# Reading a minibinder interface, swap by swap

A tryptophan sits beside a group of greasy side chains on our target, an unannotated protein from Glutamicibacter halophytocola, possibly just one domain of it. Every structure and binding change here is computed, not measured.

Target: MVLGHAFDIPGITVDTHFGRLSRRFEWTKSMDPVKVELEVGELIPQKEWTNLSQRMIWHGRRICHSRKPACGACPLAKICPSVGIGEMDKERAKLLVKTDKDFR

Starting minibinder: YKEYRKAFLKFFMLMLEAAEMEEELENADDEELDEFAETIPERIKASFERAKEILKEIPGPDFKEVYMDFVAFLSKILGKLLKKKKKKK

Predicted structure:
């Protein structure tokens, strides 16, 4: 906190969704949130880090689940290095996609 | 490759930005819809151009397919905007 105050040292919030997705996307191999933050931060400009964090959480909640990710409904499936770890059938994958209703 | 990972990350951001646009439009009230009619077309144009630049950096059949899927998704968002404007009237 104090170091961030003087020079606004930005960081990436690495929650469980962020960690899981960054490993699935092969942006990092680390389970250590500090290393995840550093390694992913090298791939994208600092000004985008907040949006990245929010988008990773949203994608991880909706599509790239911890258990049985909905790979068949994932718009990035064709370029994702981890495609196939979850449901590949398009119709079954659509049933796994969460909506705002599901989070209430 | 580091460049592959960067291109993938860039497409991730674009795809999620487009999904955010669709959700904003889906949940828009009348005032928000007027604002979106002014802003979404330019956001889509910018997203389309960024996707083209990424494809130029790392061309390949899989990235080209993702690019084409992305264009179709952006077109879907424009269609929703026009449909909602008609219903508003």
């Amino acid at each position: 906190m104090v170091l961030g105050h003087a020079f606004d040292i930005p960081g990436i919030t690495v929650d469980t969704h962020f960690g899981r997705l960054s490993r699935r996307f092969e942006w990092t191999k680390s389970m250590d949130p500090v290393k995840v933050e550093l390694e992913v931060g090298e791939l994208i400009p600092q000004k985008e880090w907040t949006n990245l964090s929010q988008r990773m959480i949203w994608h991880g909640r909706r599509i790239c689940h911890s258990r049985k990710p909905a790979c068949g409904a994932c718009p990035l499936a064709k370029i994702c290095p981890s495609v196939g770890i979850g449901e590949m059938d398009k119709e079954r994958a659509k049933l796994l996609v969460k909506t705002d209703k599901d989070f209430r | 490759y580091k460049e592959y990972r960067k291109a993938f990350l860039k497409f991730f951001m674009l795809m999620l930005e487009a999904a955010e646009m669709e959700e904003e439009l889906e949940n828009a009230d009348d005032e928000e819809l007027d604002e979106f009619a002014e802003t979404i077309p330019e956001r889509i144009k910018a997203s389309f151009e960024r996707a083209k630049e990424i494809l130029k950096e790392i061309p390949g059949p899989d990235f080209k397919e993702v690019y084409m899927d992305f264009v179709a998704f952006l077109s879907k968002i424009l269609g929703k905007l026009l449909k909602k404007k008609k219903k508003k009237k």

The binder's first helix runs from target Trp27 to Trp58, while its third lies against target Lys78 and Ile79. Swaps are always in the binder, and each candidate faces the parent sequence, the best design so far.

## Leu9 to Tyr, Val66 to Gly

Problem: Leu9 touches target Trp27, Leu43 and Ile44; Val66 touches target Ile79. With Tyr and Gly there, is the binder predicted to lose grip?

Solution: Yes, its predicted grip loosens. Tyr9 leaves Leu43 for target Pro45, Glu48 and Leu52, Gly66 only grazes Ile79, and binder Glu65 loses its salt bridge to target Lys78. Either added bulk or lost packing could be responsible.

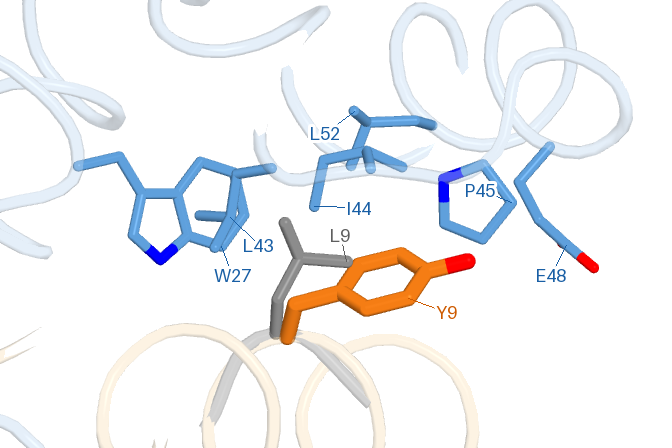
Leu9 to Tyr near target Trp27, Leu43 and Ile44, with the old side chain gray, the new orange and the target blue. The close-ups each come from a single predicted structure, whose polar contacts are dashed; a bond that most other predictions lack is treated as absent in the text.

## Phe8 to Trp, Glu23 to Lys

Problem: Phe8 nestles among target Phe25, Trp27, Leu76, Ile79 and Cys80. Glu23 touches target Trp58, near Asp100. Do Trp8 and Lys23 improve the binder?

Solution: It appears not; predicted binding worsens sharply. Trp8 trades Leu76 for target Pro81, Lys23 approaches the target's positive Arg62, and binder Tyr4 loses its hydrogen bond. The larger ring may shift the helix.

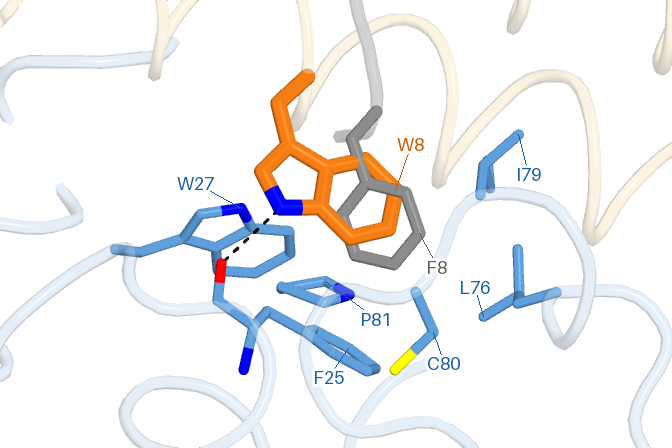
Phe8 to Trp among target Phe25, Trp27, Leu76 and Ile79.

## Glu23 to Lys, Lys76 to Arg

Problem: Glu23 lies near the target's like-charged Asp100, while binder Lys76 has no lasting contact. Will Lys23 and Arg76 let the binder engage more strongly?

Solution: Yes, more strongly in the model, and both swaps enter the parent sequence. Lys23 stays against Trp58 and forms a salt bridge with Asp100; Arg76 makes no lasting contact. Turning repulsion into attraction is the likely gain, though neither swap is tested alone. Suspicion for the previous loss now falls on Trp8.

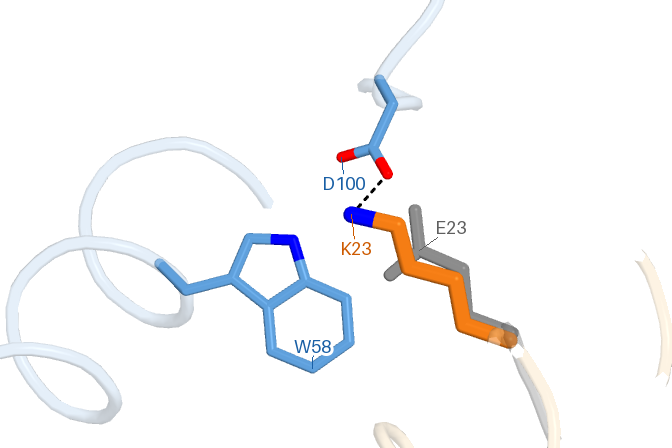
Glu23 to Lys beside target Trp58 and Asp100.

## Phe12 to Trp

Problem: Phe12 is surrounded by target Phe25, Leu52, Arg55, Met56, His59 and Leu76. Is the Trp variant a stronger binder than the parent sequence?

Solution: No, it is predicted to be far weaker. Trp12 keeps those neighbors and adds target Trp27, but binder Glu20 no longer rests against Arg55. The pocket probably accommodates the larger ring poorly: touching more is not fitting better.

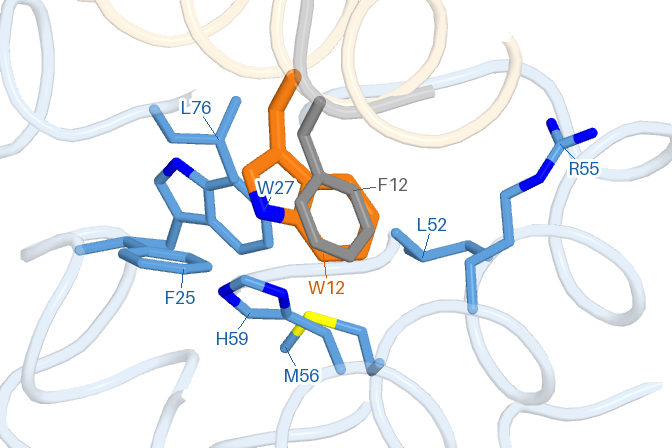
Phe12 to Trp among target Phe25, Leu52, Met56 and His59.

## Asp62 to Ser

Problem: Asp62 only brushes target Lys78 and Ile79. If our budget covers only improvements, does Ser qualify?

Solution: It doesn't; predicted binding is essentially flat. Ser62 is equally peripheral, so the charge probably contributes little.

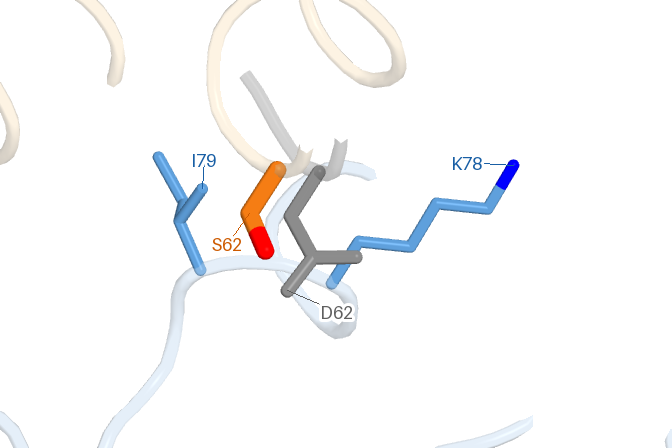
Asp62 to Ser near target Lys78 and Ile79.

## Tyr4 to Ile

Problem: Tyr4 leans on target Ile79 and hydrogen-bonds to its backbone. Would Ile cost the binder grip?

Solution: No, its predicted grip stays about the same. Ile4 has no lasting contact, suggesting that the hydrogen bond adds little, perhaps because water can replace it.

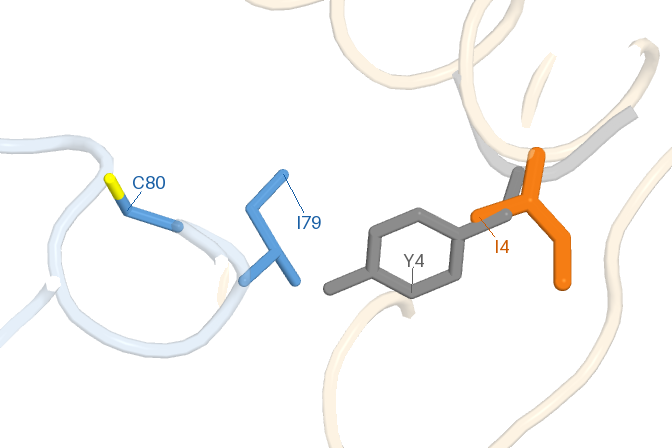
Tyr4 to Ile near target Ile79 and Cys80.

## Leu9 to Ile, Pro41 to Arg

Problem: Leu9 meets target Trp27, Leu43 and Ile44, while Pro41 stays clear of the interface. Do Ile9 and Arg41 improve the binder?

Solution: It appears not; the prediction hardly changes. Ile9 keeps those partners and adds target Leu52, while Arg41 remains uninvolved. A similarly sized hydrocarbon seems to serve equally well.

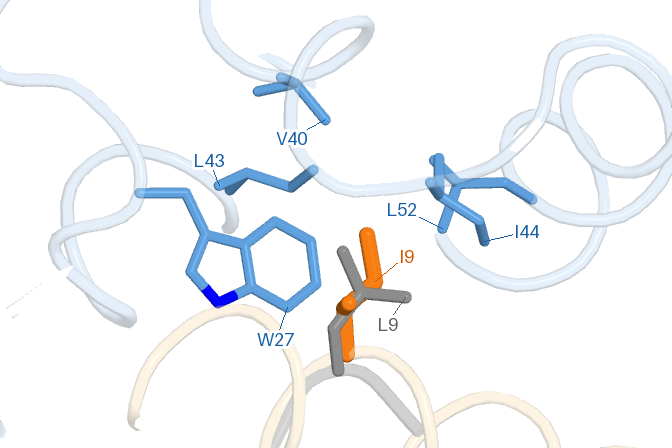
Leu9 to Ile beside target Trp27, Leu43, Ile44 and Leu52.

## Met13 to Glu, Glu17 to Gln

Problem: Met13 lies against target Ile44, Asn51, Leu52 and Arg55, and Glu17 grazes Arg55. Will Glu13 and Gln17 strengthen engagement?

Solution: No, predicted engagement is far weaker, with no reliable placement of the binder. Burying a charge against Ile44 and Leu52 is plausibly costly, but Gln17 may contribute.

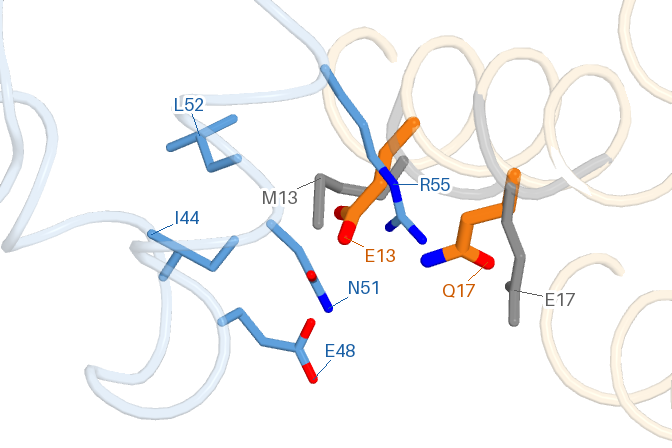
Met13 to Glu and Glu17 to Gln, laid onto the parent's pose near target Ile44, Leu52 and Arg55.

## Glu20 to Arg, Asp62 to Phe

Problem: Glu20 touches target Trp58 and forms a salt bridge with Arg55; Asp62 skims target Lys78 and Ile79. Is the variant with Arg20 and Phe62 stronger?

Solution: No, it is predicted to be much weaker. Arg20 reaches target Phe103 but sits near Arg55, while Phe62 meets Ile79. Exchanging attraction for repulsion probably hurts, though Phe62's share is unknown.

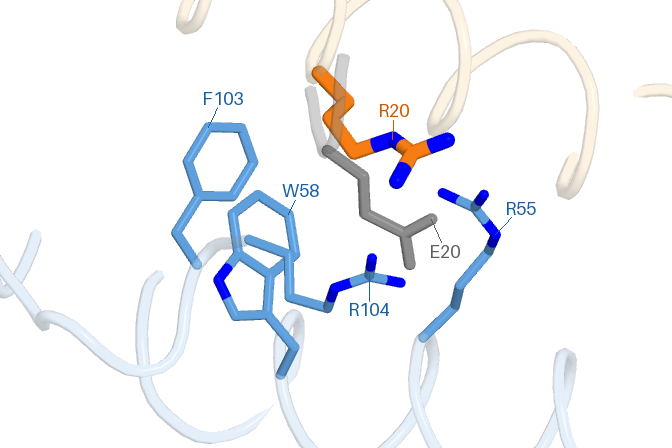
Glu20 to Arg near target Arg55, Trp58 and Phe103.

## Ser75 to Asp

Problem: Ser75, on the third helix, has no lasting target contact. Does Asp earn a place in our budget?

Solution: It doesn't; computed binding stays level. Asp75 finds no partner either, which probably explains the indifference.

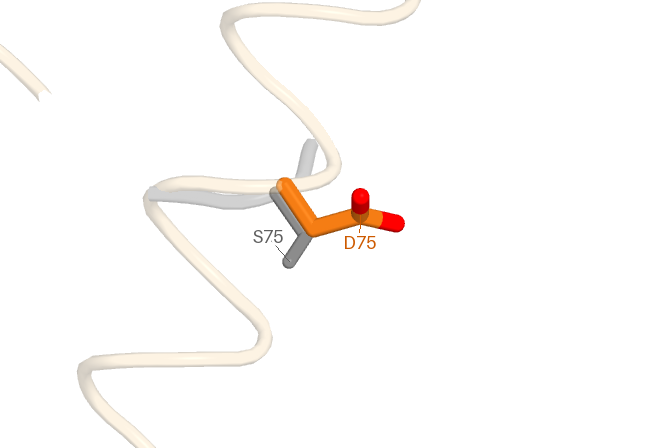
Ser75 to Asp, with no target residue close enough to draw.

## Leu16 to Gln, Val66 to Phe

Problem: Leu16 rests against target Arg55 and Trp58, and Val66 against target Ile79. Would Gln16 and Phe66 loosen the grip?

Solution: No, the modelled grip is much the same. Gln16 keeps both neighbors, and Phe66 adds target Leu76. Both positions may be tolerant, or a gain may mask a loss.

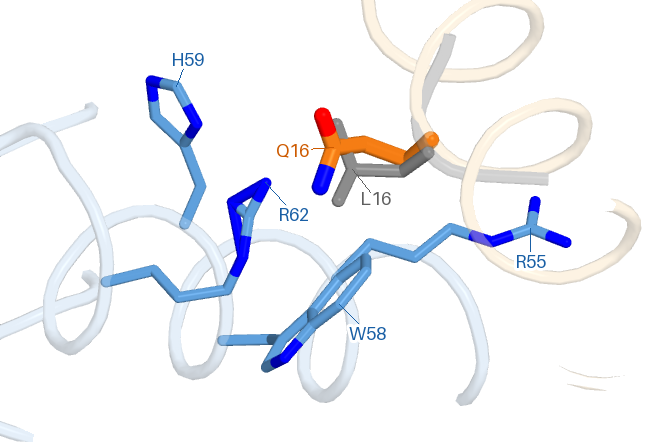
Leu16 to Gln beside target Arg55 and Trp58.

## Leu16 to Val, Met21 to Leu

Problem: Leu16 touches target Arg55 and Trp58, whereas Met21 has no lasting contact. Do Val16 and Leu21 improve the binder?

Solution: It appears not; predicted binding worsens. Val16 retains both neighbors and Leu21 gains none, but binder Glu20 rests less on Arg55. Short, branched valine may suit this helix less than leucine or glutamine, though it isn't tested alone.

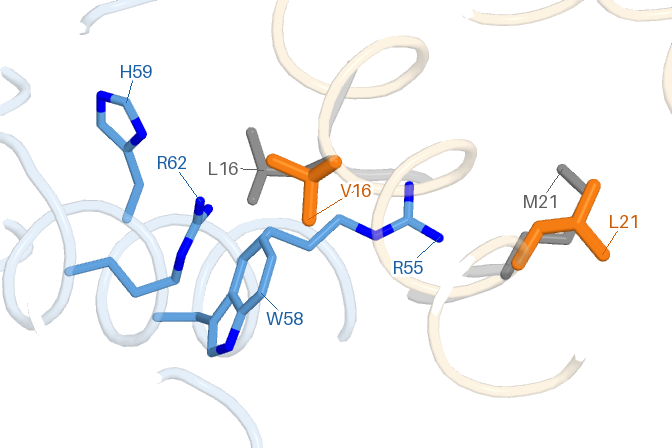
Leu16 to Val and Met21 to Leu, with target Arg55 and Trp58.

## Lys6 to Leu

Problem: Lys6 lies against target Leu43. Will Leu let the binder engage more strongly?

Solution: No, about as strongly in the model. Leu6 scarcely reaches Leu43, so its greasiness probably buys little.

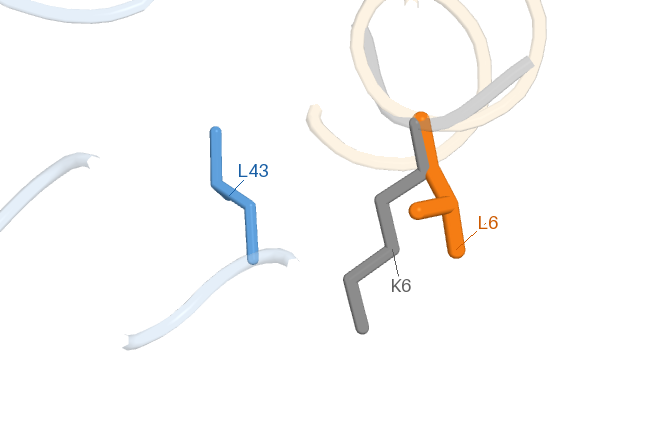
Lys6 to Leu near target Leu43.

## Glu17 to Tyr, Glu20 to Gln

Problem: Glu17 grazes target Arg55, while Glu20 pairs with its charge and touches Trp58. Is the variant with Tyr17 and Gln20 stronger?

Solution: No, it is predicted to be weaker. Tyr17 settles against Arg55, but Gln20 keeps only Trp58. The salt bridge vanishes, and removing both acids near the arginine is a likely cause.

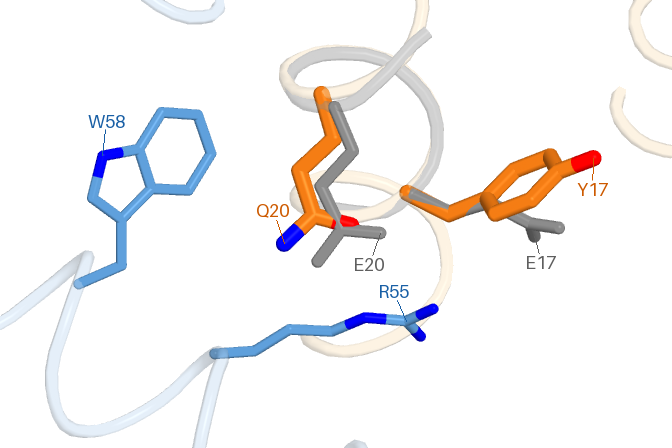
Glu17 to Tyr and Glu20 to Gln beside target Arg55 and Trp58.

## Tyr4 to Ile, Glu17 to Ile

Problem: Tyr4 hydrogen-bonds to target Ile79's backbone, and Glu17 brushes target Arg55. Does Ile at both positions merit our budget?

Solution: It doesn't; predicted binding falls steeply, and the binder's placement becomes uncertain. Since Ile4 alone is tolerated, Ile17 or the combination is implicated. Glu17's faint contact doesn't explain so large a loss.

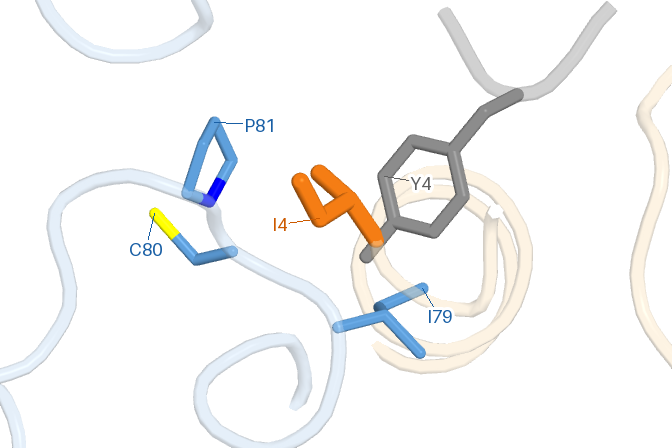
Tyr4 to Ile, laid onto the parent's pose near target Ile79, Cys80 and Pro81.

## Phe8 to Tyr

Problem: Phe8 sits among target Phe25, Trp27, Leu76, Ile79 and Cys80. Would the Tyr variant lose grip?

Solution: Yes, its predicted grip loosens greatly, and no trustworthy pose emerges. Just a hydroxyl is added. Taken with Trp8, this suggests a snug, greasy pocket that resists extra size or polarity.

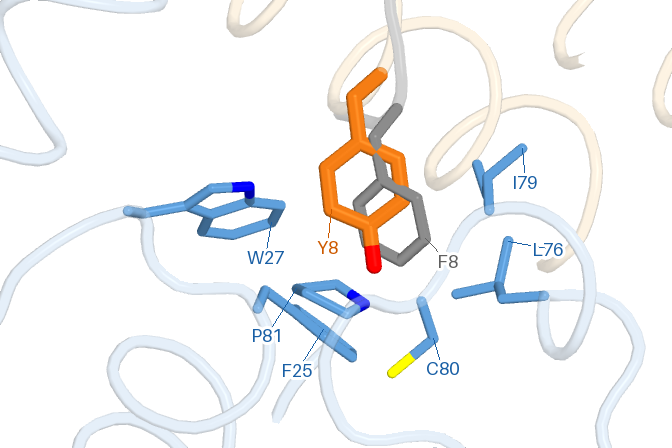
Phe8 to Tyr, with target Phe25, Trp27, Leu76 and Ile79.

## Tyr1 to Ser

Problem: Tyr1, at the chain's tip, has no lasting target contact. Is the binder improved by Ser?

Solution: It appears so; predicted binding rises, and the swap is kept. Ser1 stays clear too, while binder Lys2 now meets target Leu43 and Tyr4 leans less on Ile79. These small shifts don't clearly explain the gain.

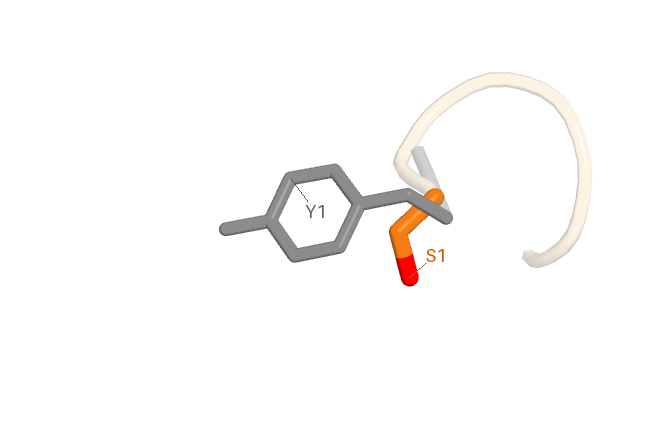
Tyr1 to Ser, with no target residue near enough to draw.

## What this target wants

The best design carries Tyr1 to Ser, Glu23 to Lys and Lys76 to Arg. It is predicted to bind far better than the start, through a confidently modelled interface.

Final minibinder: SKEYRKAFLKFFMLMLEAAEMEKELENADDEELDEFAETIPERIKASFERAKEILKEIPGPDFKEVYMDFVAFLSRILGKLLKKKKKKK

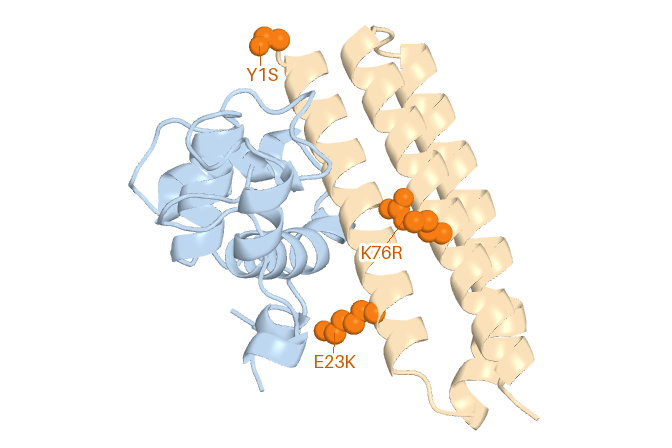
The final complex, target pale blue and binder pale orange, with changed side chains as orange spheres.

The predictions favor a nonpolar core on the binder's first helix: phenylalanine at 8 and 12, leucine or isoleucine at 9, and methionine at 13. Around it they favor complementary charges, with Glu20 facing target Arg55 and Lys23 facing target Asp100. Glu17 is worth retaining, since every candidate replacing it fares worse, though always alongside another swap. The third helix adds Val66 against target Ile79, and Glu65 and Asp69 against target Lys78.

Binder positions 4, 6, 62 and 75 each tolerate a swap without gaining from it. The clearest predicted hazards are larger or more polar rings at 8 and a larger ring at 12. Paired swaps also caution against an acid at 13, valine at 16, a positive charge at 20, and tyrosine at 9 with glycine at 66.